Student: The target is a bacterial cupin type-2 domain-containing protein, with this sequence: MTEGAMRLQAMATLLMENDRVRVWRYDFEPGAETGWHVHGHEYVITTLTDCALVLELPDGERRESFIPSGSAYSRPKGTEHNVINGGPAPMSFVEVELKDA

The starting antibody Fv, with each chain numbered sequentially, is: VH: EVQLQESGPSLVKPSQTLSLTCSVTGDSVSRRGWSWIRKFPGNKLEYMGYINRKGVKSYHPSLKSRISITRDTSKNQYYLQLNSVTTEDTATYYCARHTMRYWGQGTSVTVSS VL: DIVLTQSPATLSVTPGDSVSLSCRASQSVDDYLHWYQQKSHESPRLLIKYATESISGIPSRFSGSGSGTDFTLSINSVETEDFGMYFCQQGNGEVSTFGGGTKLEIK

Predicted complex (target, then binder):
Amino acid sequence: MTEGAMRLQAMATLLMENDRVRVWRYDFEPGAETGWHVHGHEYVITTLTDCALVLELPDGERRESFIPSGSAYSRPKGTEHNVINGGPAPMSFVEVELKDA
Amino acid sequence: EVQLQESGPSLVKPSQTLSLTCSVTGDSVSRRGWSWIRKFPGNKLEYMGYINRKGVKSYHPSLKSRISITRDTSKNQYYLQLNSVTTEDTATYYCARHTMRYWGQGTSVTVSS
Amino acid sequence: DIVLTQSPATLSVTPGDSVSLSCRASQSVDDYLHWYQQKSHESPRLLIKYATESISGIPSRFSGSGSGTDFTLSINSVETEDFGMYFCQQGNGEVSTFGGGTKLEIK
């Protein structure tokens, strides 16, 4: 069993893309994670379910955050983290990347 | 215990390059992101930019034509270079671990002929 | 850039007073708003992260509230060591920015 097989991965599904935006759906089983990444664009998140997030941050800290279903927020280009479903239920959100003009 | 210490000249002439070093102990430069911030006379703070754990840089747009942030993981240091300085660059310069829980003591830099 | 407007610019109080410091953002920063204290001859000290979250080692008299564009730092029963500058900082724009600061001084 490899280390990757021991870590649950979020499922990313491309929903649409044009010259201005790229839109993904992320689905997380409990404990699933995106893996450490740096966002190449500013992005908007819209939650499809309640999301009990655990964020691993650049300073080695973790942040827990609960975001109700139907919420929206944005994060800047260069955001760097790992996103984990810290809750007992599956969670899902949509990520809209805003391409540079 | 994470500690950061700025070092470099306290006086720089206009048009020259300001070069500062941040020495880090209690953490590894390669494992974190690191920032530079400055405080102008009159207590205005400006976030200048940072370098992430993979060496990727992000700079304030107003500075990006003349700023460079680099690191040397073997010395556990990271650096600020600010080119073509003017008297408006006179400030106290701070290094900080990104998300800014840990700050250096600050170093005062005057740009004057 | 996201502009953070802090008010008042100066707040004069007697030790024992409770005070509130305001930070208003030009656009939503959600809860990516942090508060710092800077005393004379010291580096900034993180007081509150993510609008409301406490920091280990910071007295419980410091608390934060708000989200979106309007944020408040509250100090319940100001002590003499609390006088100095207070800054808010947002981490939700492409470029992080600071407010202009509030000076807390003895009346």

Tutor: The structures and binding effects are all computed, not measured, and may be mistaken.

Student: What would you expect tyrosine in place of HC Ser58 to do to binding?

Tutor: Probably nothing. This CDR-H2 serine has no steady contact. Tyrosine reaches target Gly78, and HC Arg53 gains a contact with target Glu80, but these seem to add little. The starting design remains the parent sequence.

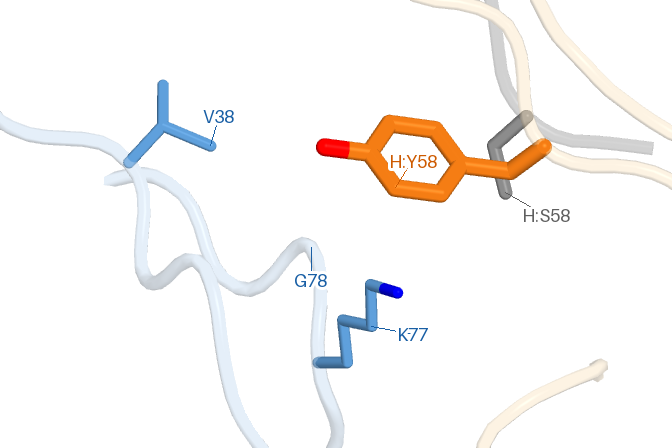
Tyrosine in place of HC Ser58 near target Lys77 and Gly78, with the old side chain gray, the new one orange and target residues blue. These views use one predicted model apiece and draw its polar contacts as dashes; the text follows the consensus of the predictions, so the two can differ.

Student: Would leucine in place of LC Tyr50 tighten or loosen the grip?

Tutor: Loosen it greatly, the prediction says. This CDR-L2 tyrosine lies against target Arg63, and with leucine no reliable binding arrangement emerges. Leucine lacks both the hydroxyl and the flat ring, which may suit arginine's flat, charged end.

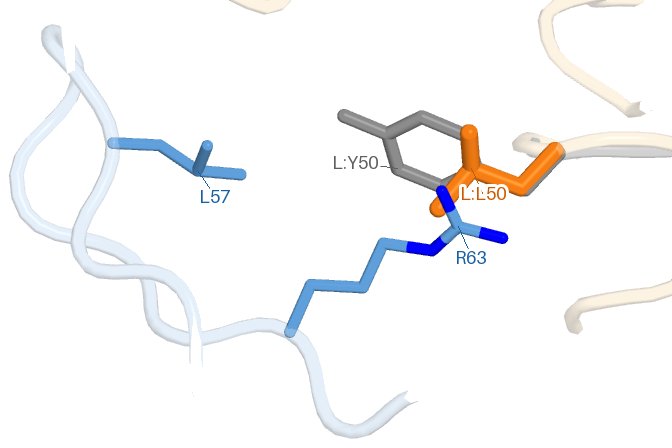
Leucine in place of LC Tyr50, overlaid on the earlier pose, with target Leu57 and Arg63.

Student: What is the expected outcome of lysine in place of HC Arg31 plus glutamine in place of HC Arg32?

Tutor: Likely impaired relative to the parent sequence. In CDR-H1, Arg31 has no steady contact, while Arg32 grazes target Pro58, Asp59 and Gly60. The variant's placement is uncertain. Losing a positive charge near Asp59 could matter, though either substitution may be responsible.

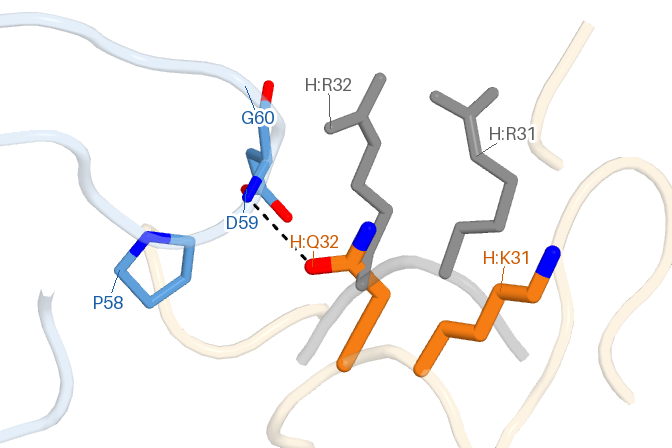
Lysine and glutamine in place of HC Arg31 and Arg32, with target Pro58, Asp59 and Gly60.

Student: Briefly, what follows from lysine in place of HC Arg101 with leucine in place of LC Asp31?

Tutor: A steep predicted decline, with no dependable pose. Arg101 in CDR-H3 only brushes target Glu61, but Asp31 in CDR-L1 forms a salt bridge with target Arg63. Uncharged leucine cannot do that, making it the likelier cause, although the effects aren't separated.

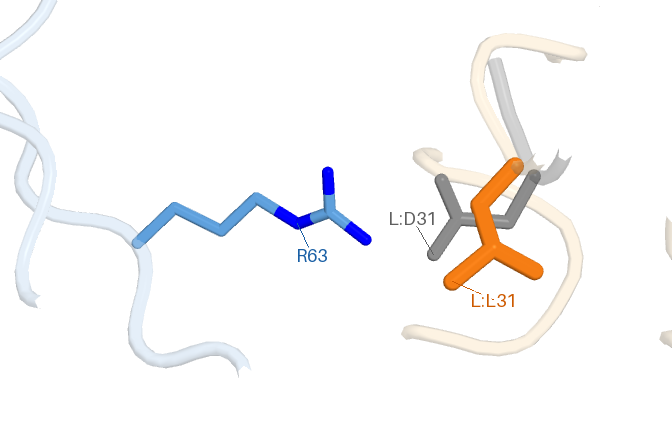
Leucine in place of LC Asp31, overlaid on the earlier pose, with target Arg63.

Student: With arginine in place of HC Asn52 and valine in place of HC Arg53, does the binder become less sticky?

Tutor: Yes, far less in the prediction. In CDR-H2, Asn52 hydrogen-bonds to target Glu80 and Arg53 rests on target Trp36. The variant finds no convincing fit. Arginine might be too long despite complementing Glu80's charge, or valine too short to reach Trp36.

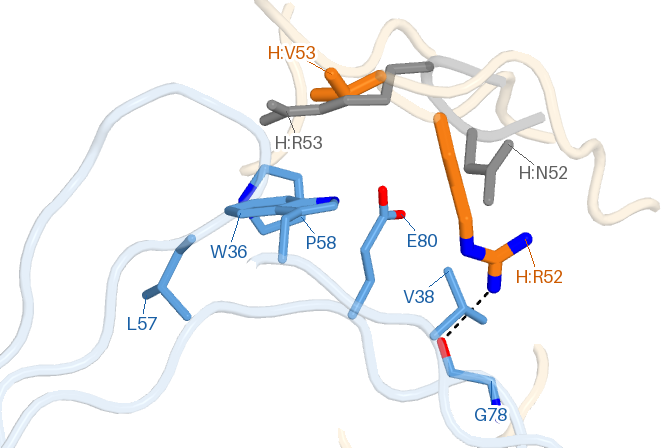
Arginine and valine in place of HC Asn52 and Arg53, with target Trp36, Pro58 and Glu80.

Student: Suppose we put only lysine in place of HC Arg32. Is binding predicted to drop?

Tutor: No, it's predicted to stay level. Arginine skims the target loop around Asp59, and lysine settles against that aspartate. Either positive side chain seems acceptable here, and the parent sequence keeps arginine.

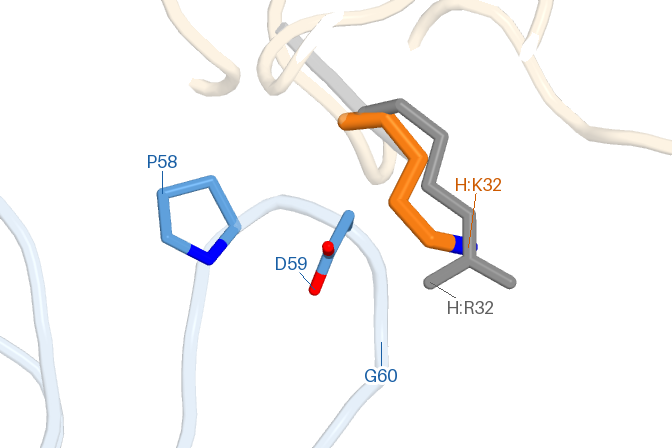
Lysine in place of HC Arg32, with target Pro58, Asp59 and Gly60.

Student: What should serine in place of LC Asn92 do to binding strength?

Tutor: Probably weaken it sharply. This CDR-L3 asparagine hydrogen-bonds to target Arg75 and the backbone of target Ser74, and without it the complex is poorly defined. An amide can donate and accept hydrogen bonds across a span that the shorter serine presumably cannot cover.

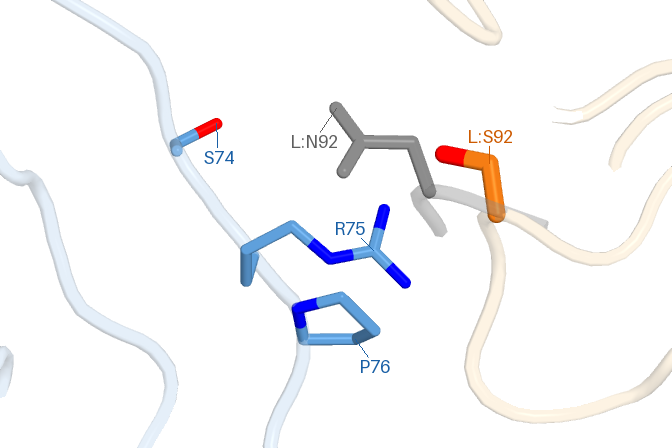
Serine in place of LC Asn92, with target Ser74, Arg75 and Pro76.

Student: Does leucine in place of HC Arg97 make for a tighter or looser hold?

Tutor: A looser one is expected. Arg97 in CDR-H3 hydrogen-bonds to the backbone of target Asp59, whereas the leucine design has no trustworthy pose. Leucine's side chain offers neither a hydrogen bond donor nor a positive charge, both of which plausibly suit this acidic patch.

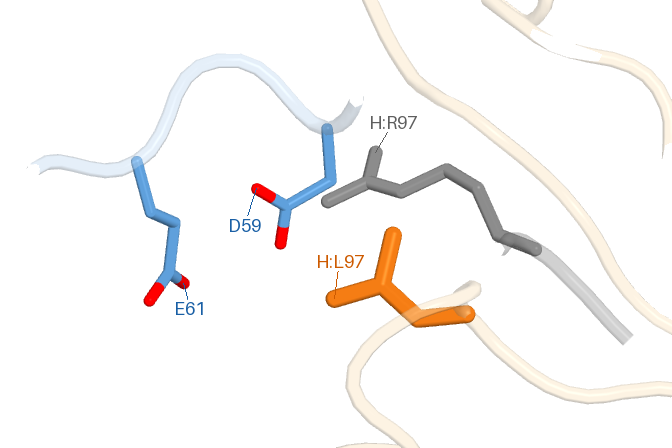
Leucine in place of HC Arg97, with target Asp59 and Glu61.

Student: How does serine in place of HC Thr99 compare with the parent sequence?

Tutor: Binding is likely improved. Both residues sit against target Asp59 from CDR-H3 and hydrogen-bond to it, so the contacts don't explain the gain. Perhaps the hydroxyl fits more easily without threonine's methyl group. This design becomes the parent sequence.

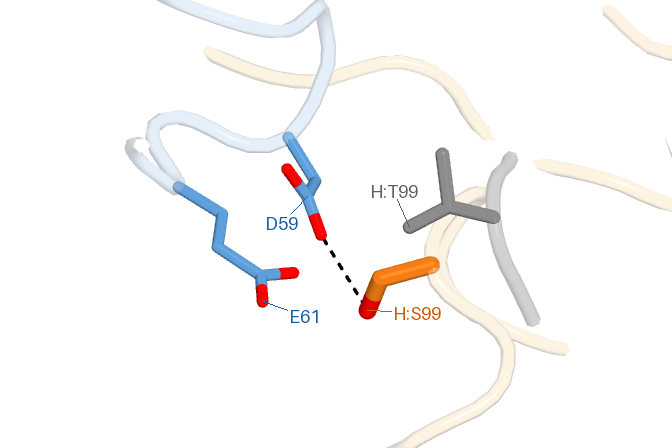
Serine in place of HC Thr99, with target Asp59 and Glu61.

Student: What is the consequence of arginine in place of LC Val95?

Tutor: A large predicted decline. Valine in CDR-L3 has no steady target contact, yet with arginine the binder's position becomes unclear. No lost valine contact accounts for that. A long, charged side chain might disturb the loop that also holds Asn92.

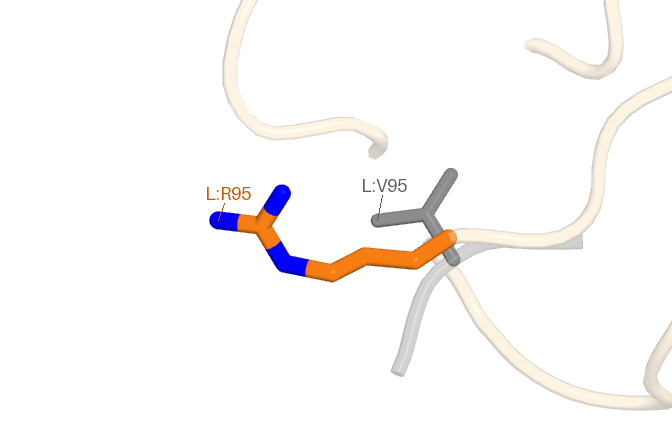
Arginine in place of LC Val95, overlaid on the earlier pose, with no target residue close enough to draw.

Student: Do alanine in place of HC Gly33 and methionine in place of LC Tyr32 make the binder less sticky?

Tutor: No, it's predicted to become stickier. In CDR-H1, alanine's methyl group meets target Pro58, where glycine had no steady contact. In CDR-L1, methionine lies along target Arg75 as tyrosine did, but without the hydrogen bond.

Elsewhere, HC Arg97 gains a salt bridge to target Glu61, HC His98 meets target Asp59 and LC Asp30 meets target Tyr73, while HC Arg32 leaves Asp59. The binder may be seating itself better. Neither substitution can be credited alone, and both enter the parent sequence.

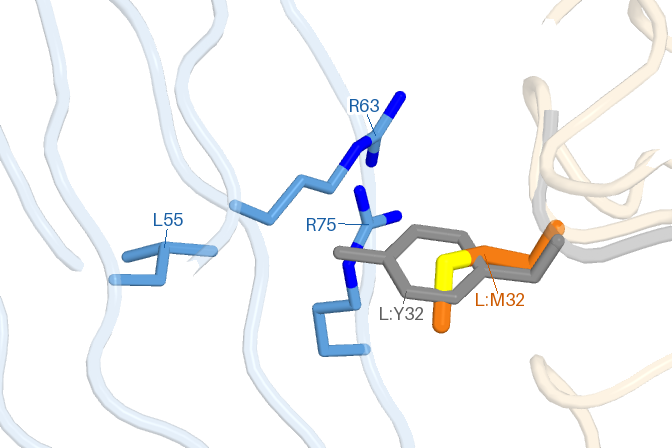
Methionine in place of LC Tyr32, with target Leu55, Arg63 and Arg75.

Student: Assume asparagine in place of HC His98 and alanine in place of HC Ser99. Does predicted binding fall?

Tutor: Yes, a long way, and no clear pose remains. Both original residues press against target Asp59, with serine hydrogen-bonding through its side chain and backbone. The pair of substitutions removes a ring and a hydroxyl, and either loss could unsettle CDR-H3.

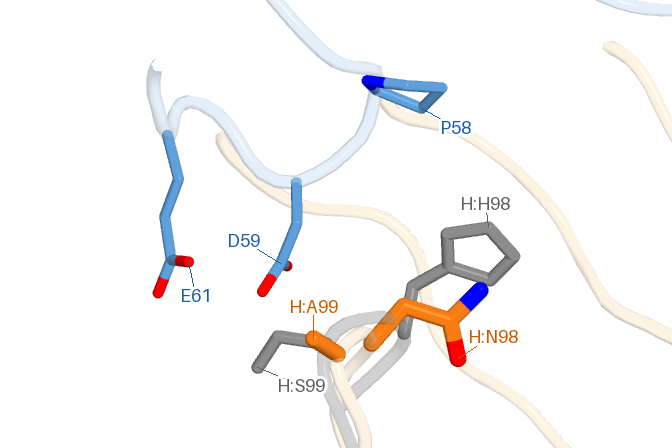
Asparagine and alanine in place of HC His98 and Ser99, overlaid on the earlier pose, with target Pro58, Asp59 and Glu61.

Student: What would you expect from tyrosine in place of HC His98 with aspartate in place of LC Gly91?

Tutor: Probably stronger binding. Histidine touches target Asp59, while the larger tyrosine also covers target Pro58, and aromatic rings often pair well with proline. In CDR-L3, Gly91 grazes target Pro76, but aspartate makes no steady contact.

HC Arg32 also returns to Asp59, and LC Asp30 gains a hydrogen bond to the backbone of target Ser74. Tyrosine offers the more visible explanation, though it isn't tested alone. Both substitutions join the parent sequence.

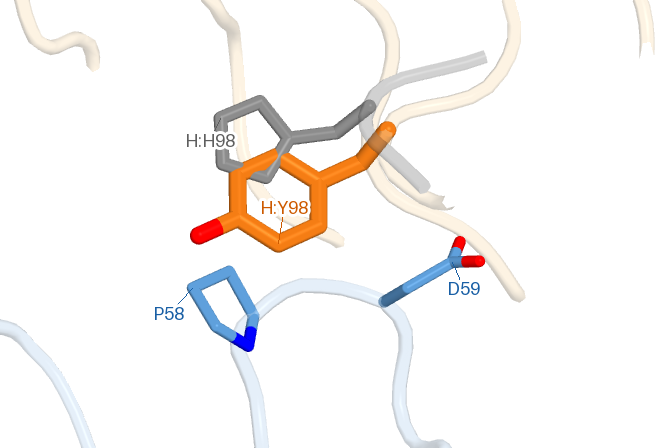
Tyrosine in place of HC His98, with target Pro58 and Asp59.

Student: Would lysine in place of HC Arg32 with arginine in place of LC Val95 tighten or loosen the grip now?

Tutor: Loosen it considerably, as modelled. Lysine keeps the contact with target Asp59, and Arg95, like valine, has no steady partner. LC Asn92 gains a contact with target Pro76, but three links break: LC Asp30 to target Ser74, LC Asp31 to target Arg75, and LC Glu53 to target Arg63. Given each substitution's earlier result alone, Arg95 is the likelier cause.

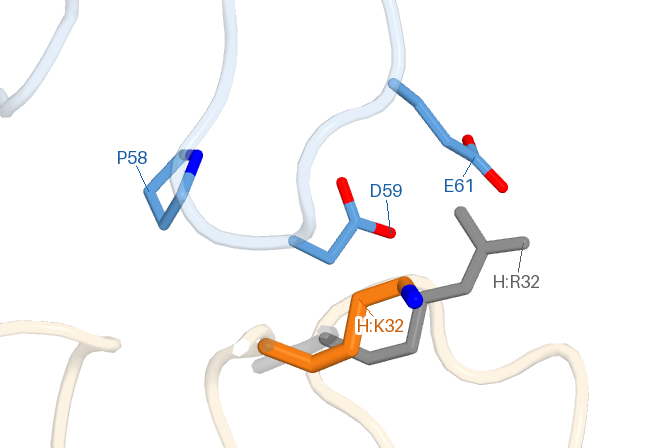
Lysine in place of HC Arg32, with target Pro58, Asp59 and Glu61.

Student: What is the expected outcome of tyrosine in place of LC Glu94 with arginine in place of LC Val95?

Tutor: Likely much impaired relative to the parent sequence. Glu94 in CDR-L3 only skirts target Pro76 and Lys77. Tyrosine hydrogen-bonds to Lys77's backbone and lies against Lys77 and Gly78, while Arg95 brushes Pro76. LC Asn92 again reaches Pro76, yet the same three LC links break. That recurrence suggests Arg95 displaces the light chain, at a cost the new contacts don't repay.

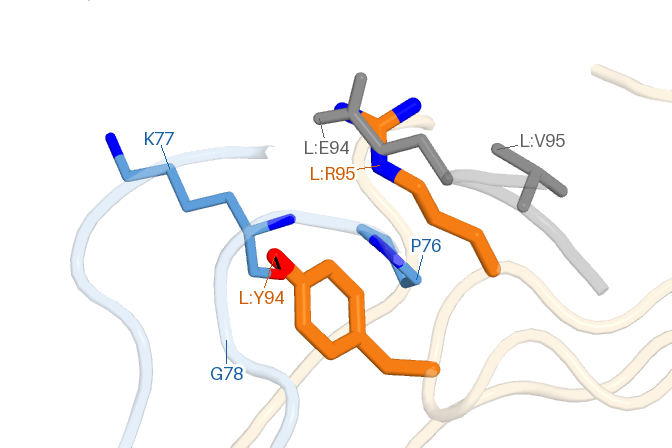
Tyrosine and arginine in place of LC Glu94 and Val95, with the old binder overlaid on the new pose near target Pro76, Lys77 and Gly78.

Student: How would you sum up serine in place of HC Tyr98 with phenylalanine in place of LC Tyr50?

Tutor: A severe predicted decline, leaving the pose unresolved. Serine is probably too small to cover target Pro58 and Asp59 as tyrosine does. Phenylalanine keeps the ring that meets target Arg63 but drops the hydroxyl. With both changed, we can't tell whether that hydroxyl matters.

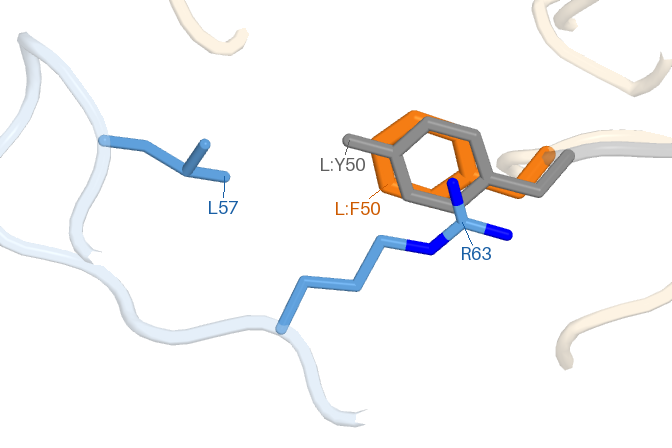
Phenylalanine in place of LC Tyr50, with target Leu57 and Arg63.

Student: With leucine in place of LC Tyr50 and tyrosine in place of LC Glu94, is the binder less sticky?

Tutor: Yes, it's expected to be much less so, with no credible placement. The ring against target Arg63 is gone, a loss already damaging by itself. Tyr94, replacing a residue at the fringe of target Pro76 and Lys77, brings no apparent rescue.

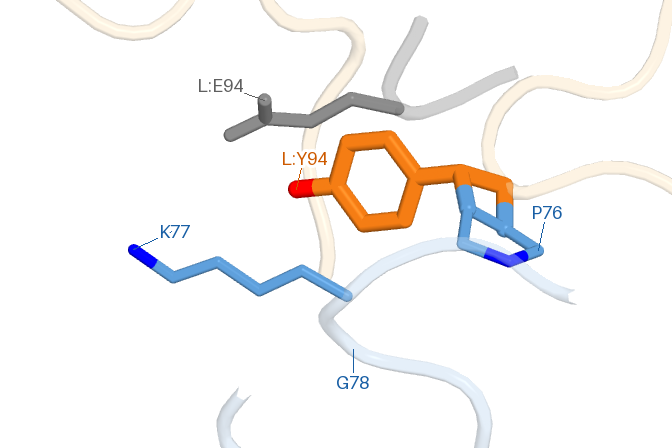
Tyrosine in place of LC Glu94, with target Pro76, Lys77 and Gly78.

Student: Suppose tyrosine in place of HC Asn52 and glutamate in place of LC Tyr50. Is binding predicted to drop?

Tutor: Yes, heavily, and the model can't settle on an arrangement. Asparagine's hydrogen bond to target Glu80 and tyrosine's contact with target Arg63 are both given up. The bulky Tyr52 may crowd its site, and glutamate, though opposite in charge to Arg63, lacks a flat face. Their shares of the loss are unknown.

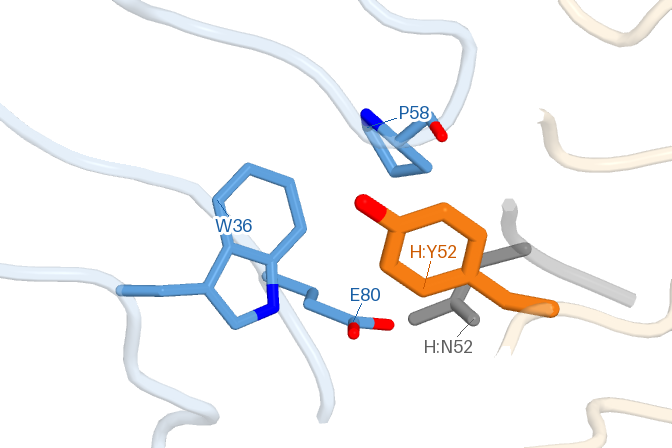
Tyrosine in place of HC Asn52, with target Trp36, Pro58 and Glu80.

Student: Which design is best overall?

Tutor: The one carrying HC Ala33, Tyr98 and Ser99 with LC Met32 and Asp91. It is predicted to bind far better than the start, with moderate confidence in its interface.

Its sequence is: VH: EVQLQESGPSLVKPSQTLSLTCSVTGDSVSRRAWSWIRKFPGNKLEYMGYINRKGVKSYHPSLKSRISITRDTSKNQYYLQLNSVTTEDTATYYCARYSMRYWGQGTSVTVSS VL: DIVLTQSPATLSVTPGDSVSLSCRASQSVDDMLHWYQQKSHESPRLLIKYATESISGIPSRFSGSGSGTDFTLSINSVETEDFGMYFCQQDNGEVSTFGGGTKLEIK

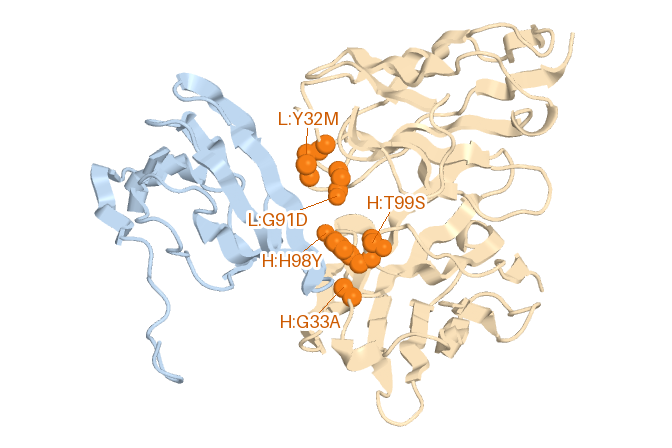
The final complex, with the target pale blue, the binder pale orange and side chains that differ from the start as orange spheres.

Student: What does this target want from a binder?

Tutor: The predictions favor matching two oppositely charged patches. Around target Pro58, Asp59 and Glu61, they favor positive side chains at HC 97 and HC 32, with Arg97 bridging both acids, and HC Ala33 and Tyr98 against the proline. Serine is preferred to threonine at HC 99, although it has no clear contact in the final model. Nearby, HC Asn52 and HC Tyr50 hydrogen-bond to target Glu80.

Around target Arg63 and Arg75, they favor acidic side chains at LC 30, 31 and 53 for salt bridges. LC Tyr50 lies against Arg63, LC Met32 lies along Arg75, and LC Asn92 hydrogen-bonds to Arg75 and the Ser74 backbone.

The clearest things to avoid are leucine at LC 50 or HC 97, serine at LC 92, and arginine at LC 95, even though valine there makes no steady contact. Replacing LC Asp31 or enlarging HC Asn52 also looks risky, on evidence from paired substitutions only. Throughout, the predictions favor keeping the polar network intact over simply adding contacts at its edge.